Biochemist: A tryptophan on a helix stands out at this site on our target, a transcription regulator protein from Pseudomonadota. The binder is a 74-residue minibinder.

Target sequence: MARSTKEEALETRSRILDAAEQVFHERGVSQTSLADVAKAAEVTRGAIYWHFKNKSDLFDAMCERVRLPMEAVLEENASPQVEDPLGQFLRSGVYVLTMAATDERCRRVFDIIFNKCEFADAHDPILIRQRECHVDGMLRLEQILGNAVARGQLPATLDIRLACLMTHATFSGLLTDWFFSPDSFDLVSEGERVLAASMHALKTAPSLQRR

Starting binder: MTPREKKIKKELLKEVEAKLQKHANYYRDKYRKVLEAGDPNADEIYKELLRQMTIAVDIEYAKYEKRLARRIAE

Modelled complex:
């Protein structure tokens, strides 16, 4: 009786998201329906459709609980006011690796993204949404590396688009390899060394410069 | 469940979810209007609208279950 309807609705939404994390992790995203999540959350089917339009909406909301804090950090890094864009980007990259390895929700959500999404249909709404997030992230990275060039940390001749590709591929590859075999290396300490090596390559490698 | 049966289930669920969103939009819009009016009974109305929506959802799922059983039997 002390709770408002708004507070009850938010709690129910959170329970549905917690159940989605569990069910997606156990069964994979492709094989899970909203009704399966409703059963696991111990809510009515009406309650789940009240809160989420479809599985894509639920999946995005699940990812958003982890992604929004990380996007806020990356948005700050993209500011032209940042004095050390590369240094700050490296520290932010290490922060993300640390959260992926040590925060239970982040670890579970990343594991779902990397290991539990199976799509045979190129038009699957979840896959489309993931591509949109990828595009947005690449634009943000382009801005960060552009700022680093403007501050003299990277060569003016750097092919920024190719540099973004290499940087993203390196970061994504660390996460993919780690979630495939978590005991194979130390994600944080060895991931930091790999990221630092890639940044050194951005400064020096002739193959990353425009001709 | 066989790969064929999983495919049929996925297709039918996609169709029923479109219908379910029409129901959800209808009931959420009714609640939005209750909130805009400042109705002192908004909390009780929310619970009643959610109950009515749940009935509509269960009806659509019952139709889906019959369709699924028919399609799998063929």
């Amino acid at each position: 009786m002390a709770r408002s309807t708004k507070e009850e609705a938010l709690e129910t939404r959170s329970r549905i998201l917690d159940a989605a994390e569990q069910v997606f992790h156990e069964r994979g995203v492709s094989q899970t329906s909203l009704a399966d999540v409703a059963k696991a959350a111990e809510v009515t089917r009406g309650a789940i459709y009240w809160h989420f339009k479809n599985k894509s909406d639920l999946f995005d909301a699940m990812c958003e609980r982890v992604r929004l804090p990380m996007e806020a950090v990356l948005e700050e890094n993209a500011s032209p006011q940042v004095e050390d864009p590369l240094g700050q980007f490296l520290r932010s990259g290490v922060y993300v690796l640390t959260m992926a390895a040590t925060d239970e929700r982040c670890r579970r959500v990343f594991d779902i993204i990397f290991n539990k999404c199976e799509f045979a249909d190129a038009h699957d709404p979840i896959l489309i949404r993931q591509r949109e997030c990828h595009v947005d992230g690449m634009l943000r990275l382009e801005q960060i590396l552009g700022n680093a060039v403007a501050r003299g940390q990277l060569p003016a001749t750097l092919d920024i688009r190719l540099a973004c590709l290499m940087t993203h591929a390196t970061f994504s590859g660390l996460l993919t390899d780690w979630f495939f075999s978590p005991d194979s290396f130390d994600l944080v300490s060895e991931g930091e060394r790999v990221l630092a090596a890639s940044m050194h390559a951005l400064k020096t490698a002739p193959s990353l410069q425009r001709r | 469940m066989t790969p064929r049966e999983k495919k049929i289930k996925k297709e039918l669920l996609k169709e029923v979810e479109a219908k379910l969103q029409k129901h959800a939009n209808y009931y959420r819009d009714k609640y939005r209007k209750v909130l805009e009016a400042g109705d002192p009974n908004a909390d009780e109305i929310y619970k009643e609208l959610l109950r009515q929506m749940t009935i509509a959802v269960d009806i659509e799922y019952a139709k889906y279950e019959k369709r699924l059983a028919r399609r799998i039997a063929e």

Structural biologist: All the structures and binding effects we discuss are computed, not measured. Each step alters the running best, and its swaps carry forward only if the prediction improves.

Biochemist: What happens with R28->M and K47->Y in the binder?

Structural biologist: R28 hydrogen-bonds to the backbone of target Y49 and W50 and lies against W50, while K47 grazes target E8. The variant is a far poorer predicted binder, with no reliable placement. Methionine's side chain cannot donate those hydrogen bonds, a plausible cause, though Y47 may contribute.

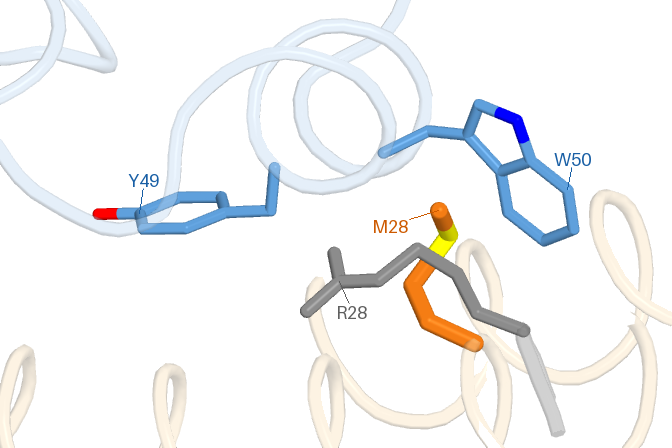
R28->M beside target Y49 and W50, with the old side chain gray, the new one orange and target residues blue. The close-ups each come from a single predicted structure, whose polar contacts are dashed; the description keeps to bonds found in a majority of the models.

Biochemist: How about L20->F with L50->K?

Structural biologist: L20 rests on target Y49, and L50 on target W50. This gives a poorer predicted binder than the start. Its position is uncertain, but a charged lysine may be ill suited to covering the tryptophan ring.

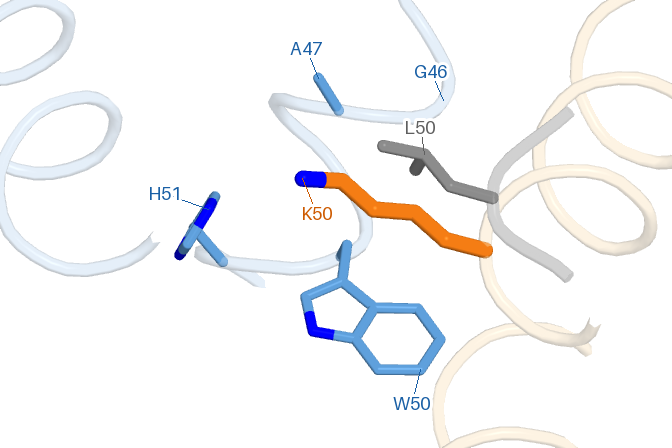
L50->K near target G46, A47, W50 and H51.

Biochemist: And Q21->M with L50->R?

Structural biologist: Q21 brushes target K53 and N54, and L50 covers target W50. The result is a poorer predicted binder. M21 skims target K53 and R50 meets target A47 and W50, but binder L49 leaves W50, and binder E17 and Y61 lose their hydrogen bonds to target Y49. The added charge may unsettle the hydrophobic packing.

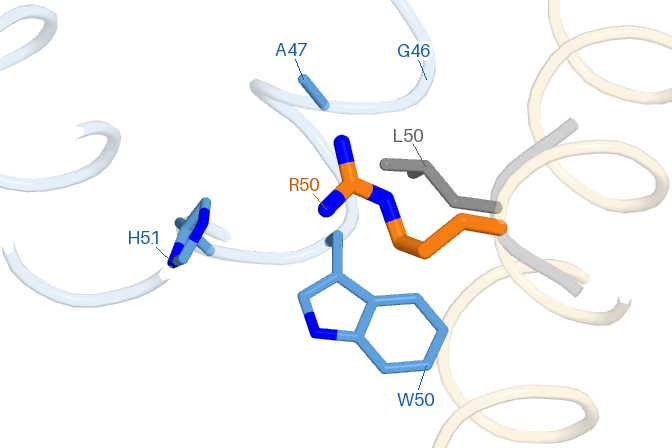
L50->R near target G46, A47, W50 and H51.

Biochemist: What do L20->M and R28->F do?

Structural biologist: L20 contacts target Y49, and R28 bonds to the target backbone there. Together the swaps make a poorer predicted binder. M20 keeps its contact, but F28 has no stable partner, and two binder hydrogen bonds to target Y49, from E17 and Y61, disappear. New contacts with target Q31 and S33 apparently cannot make up for the arginine.

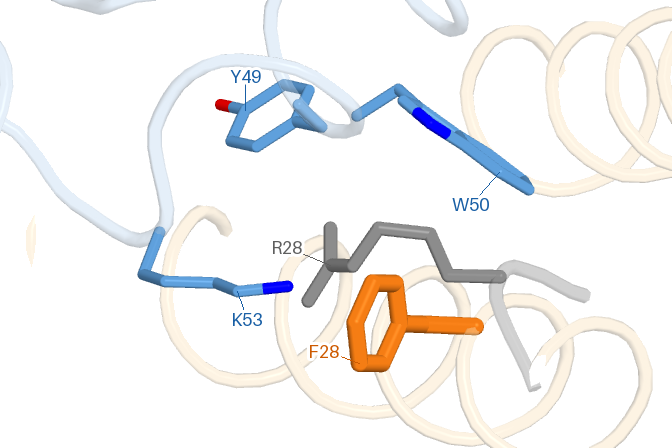
R28->F beside target Y49, W50 and K53.

Biochemist: What about K10->T and L50->A?

Structural biologist: K10 has no lasting contact, whereas L50 sits on target W50. This is a far poorer predicted binder, without a dependable pose. Alanine is probably too short to cover the ring, although its effect isn't isolated.

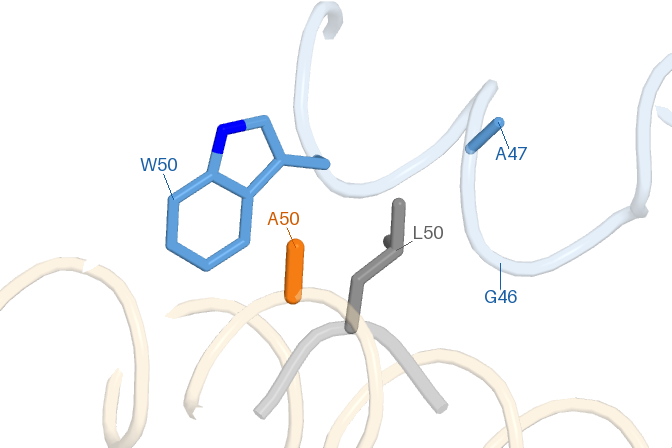
L50->A near target G46, A47 and W50.

Biochemist: How do L13->E and M53->L fare?

Structural biologist: L13 has no steady partner, and M53 lies against target Y49 and W50. The pair yields a better predicted binder and becomes the running best. E13 stays free, L53 fits against target G46 and W50, and binder E17 reaches target N54. Branched leucine may suit the space that glycine leaves beside the ring, though E13 could also help.

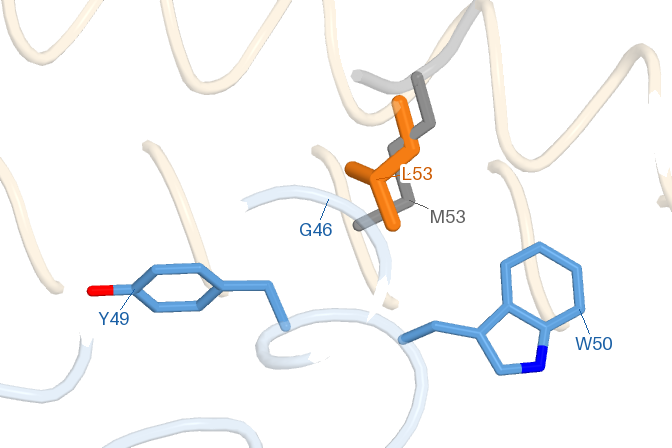
M53->L among target G46, Y49 and W50.

Biochemist: From there, what about Y46->E and L53->Q?

Structural biologist: Y46 touches target T5 and W50, and L53 touches target G46 and W50. A far poorer predicted binder results, and its docking is unresolved. Both swaps put polar groups where the tryptophan had hydrophobic cover, which likely explains it.

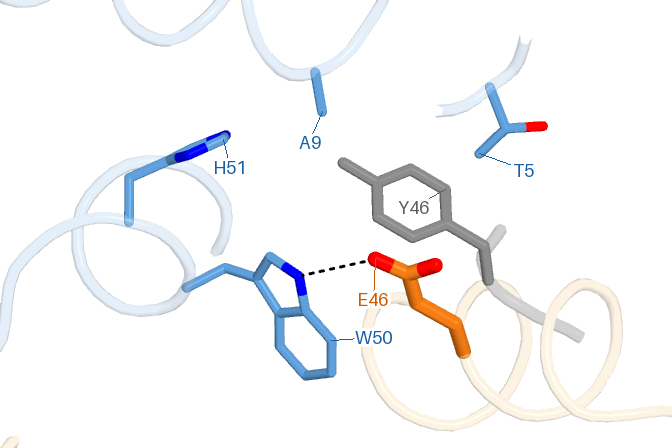
Y46->E near target T5, A9, W50 and H51.

Biochemist: And L53->A with D58->G?

Structural biologist: L53 sits by target G46 and W50, while D58 forms a salt bridge with target R45. The variant is a far poorer predicted binder. A53 reaches only W50, the salt bridge is gone, and binder Y31 loses W50. Lost packing and charge pairing could both matter, and glycine may loosen the binder's second helix.

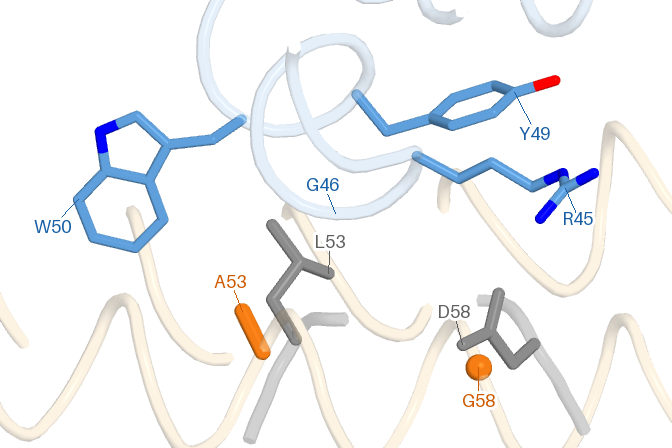
L53->A and D58->G with target R45, G46, Y49 and W50.

Biochemist: What comes of Y31->W and L50->I?

Structural biologist: Both old residues lean on target W50, and L50 now meets target A47 too. Predicted binding is about the same, so neither swap is kept. The replacements retain those contacts, suggesting that these positions tolerate similar chemistry.

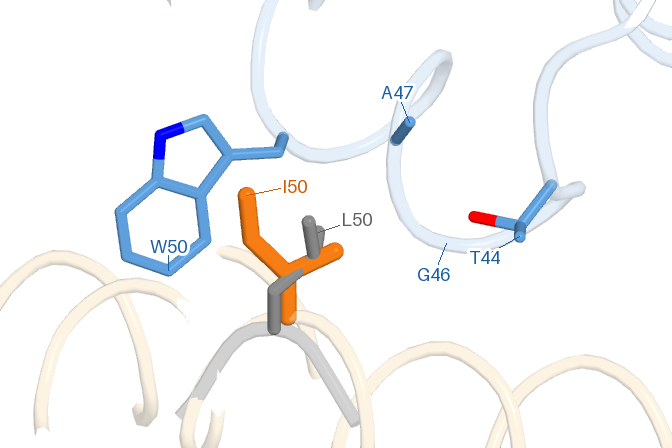
L50->I near target T44, G46, A47 and W50.

Biochemist: How about D43->I and Y46->H?

Structural biologist: D43 hydrogen-bonds to target T5, and Y46 spans target T5 and W50. This step produces a poorer predicted binder. H46 keeps both contacts, but I43 hardly reaches T5. The missing hydrogen bond may be responsible, or the smaller, more polar ring.

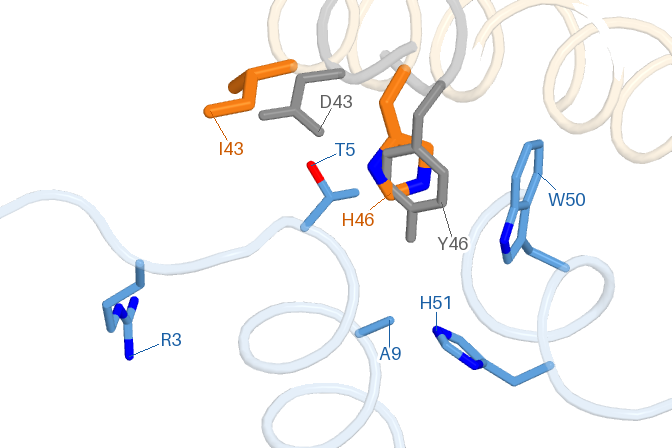
Y46->H and D43->I near target T5, A9 and W50.

Biochemist: And E17->K with D43->N?

Structural biologist: E17 lies against target N54, and D43 bonds to target T5. Here we get a far poorer predicted binder, with no trustworthy arrangement to inspect. Both swaps make the binder more positive, which may be unfavorable near target R45 and K53.

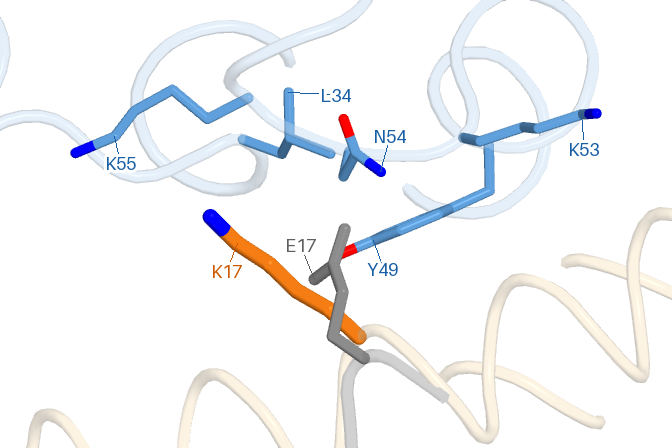
E17->K, laid onto the earlier design's pose, near target L34, Y49, K53, N54 and K55.

Biochemist: What do L20->N and Q21->E do?

Structural biologist: On the binder's first helix, L20 contacts target Y49 and Q21 contacts target K53. This is a better predicted binder, and both swaps join the running best. The new residues keep those partners. Binder E17 shifts from target N54 to hydrogen-bond with the backbone of target L34, while binder T54 loses its hydrogen bond to target T44. Glutamate plausibly complements the lysine's charge, but the credit can't be divided.

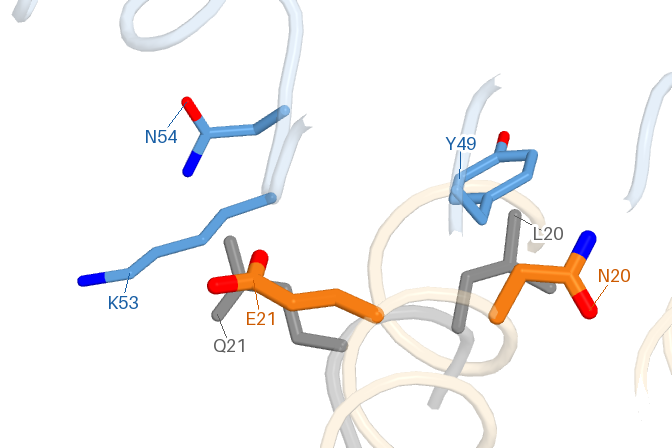
Q21->E and L20->N beside target Y49, K53 and N54.

Biochemist: What about Y46->F and V57->E?

Structural biologist: Y46 touches target T5 and W50, and V57 nestles among target R45, G46 and Y49. The outcome is a far poorer predicted binder that cannot be placed with confidence. I suspect burying glutamate in valine's snug spot, though losing the tyrosine hydroxyl may also cost something.

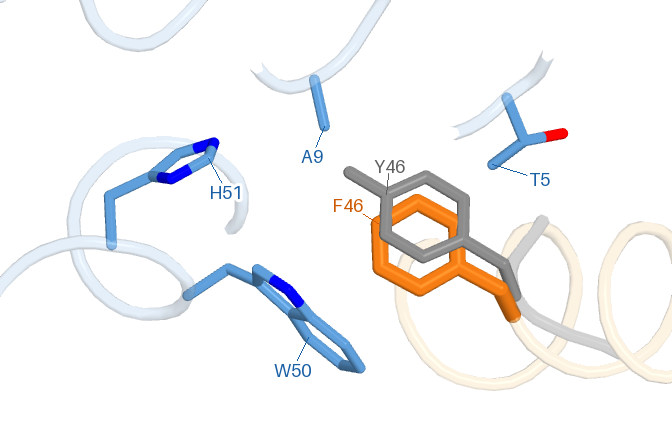
Y46->F near target T5, A9, W50 and H51.

Biochemist: How do N20->I and L49->M fare?

Structural biologist: N20 rests on target Y49, and L49 on target W50. They give way to a poorer predicted binder. Both contacts persist, but binder E17 loses target L34, and binder A24 loses target Y49. Branched isoleucine might nudge the first helix out of position.

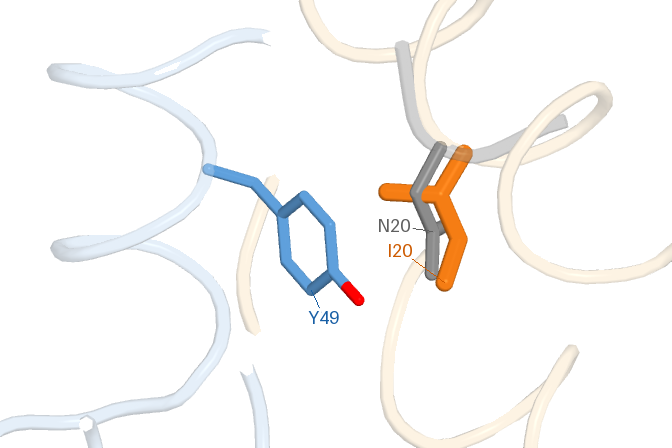
N20->I beside target Y49.

Biochemist: And K10->N with L49->V?

Structural biologist: K10 just brushes target S30 and Q31, while L49 touches target W50. The variant is a comparable predicted binder, so the running best stands. N10 grazes Q31 and V49 still reaches W50, so a smaller hydrophobic residue seems adequate there.

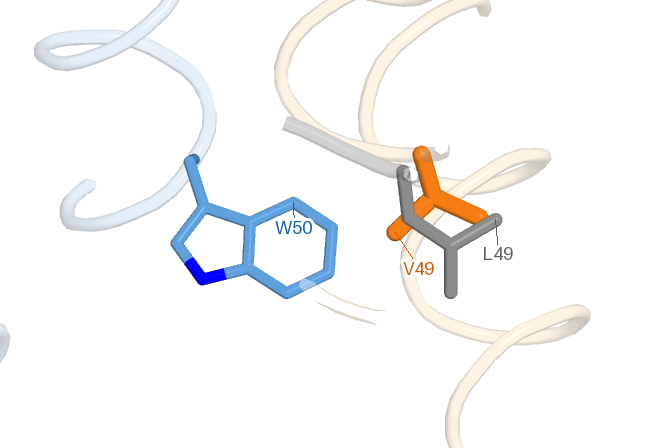
L49->V beside target W50.

Biochemist: What happens with N20->S and A24->G?

Structural biologist: Both old residues lie against target Y49. The pair makes a better predicted binder and is carried forward. S20 keeps that contact, while G24 scarcely touches the ring. Binder Y27 now meets target W50 and binder Y46 hydrogen-bonds to it, though binder Y61 leaves target A35. Smaller residues may let the first helix settle closer.

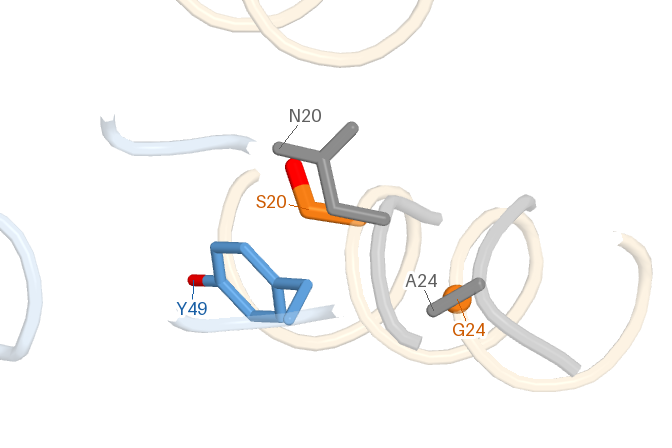
N20->S and A24->G beside target Y49.

Biochemist: What about T54->S and V57->W?

Structural biologist: T54 contacts target T44, and V57 sits among target R45, G46 and Y49. This is a far poorer predicted binder. S54 hydrogen-bonds to T44 and W57 adds target A35, yet binder E17 loses target L34 and binder Y46 loses its hydrogen bond to target W50. The bulky ring may wedge the surfaces apart, so local gains need not mean a better overall fit.

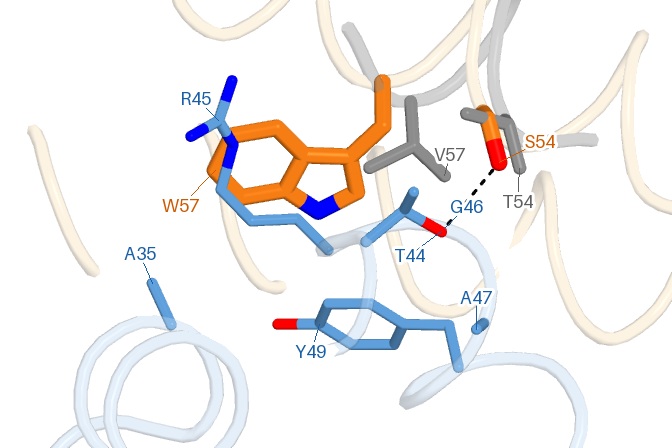
V57->W and T54->S near target A35, T44, R45, G46 and Y49.

Biochemist: Which design ranks highest overall?

Structural biologist: The one carrying L13->E, L20->S, Q21->E, A24->G and M53->L. It is a far better predicted binder than the start, with a confidently modelled interface.

Its sequence: MTPREKKIKKELEKEVEAKSEKHGNYYRDKYRKVLEAGDPNADEIYKELLRQLTIAVDIEYAKYEKRLARRIAE

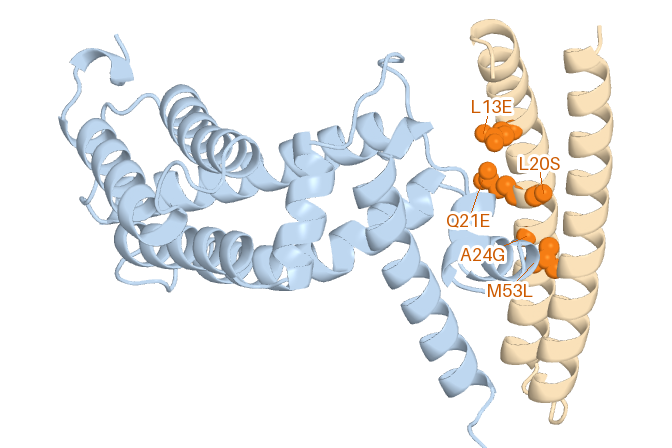
The whole final complex, with the target pale blue, the binder pale orange and side chains that differ from the start as orange spheres.

Biochemist: So what does this target want from a binder?

Structural biologist: The predictions favor enclosing target W50 with aromatic residues at binder positions 27, 31 and 46 and aliphatic ones at 49, 50 and 53, while binder R28 hydrogen-bonds to the neighboring target backbone. Beside target Y49, they favor small residues at binder 20 and 24, compact V57, and Y61 as a hydrogen-bonding partner. Acidic binder residues line the rim: E17 at the backbone of target L34, E21 at target K53 and N54, D43 at target T5, and D58 at target R45.

Because the swaps come in pairs, each preference is an inference. Still, the predictions argue against charge or alanine at binder 50, polar or tiny residues at 53, charge or bulk at 57, a hydrophobic replacement for R28, and stripping acids from the rim.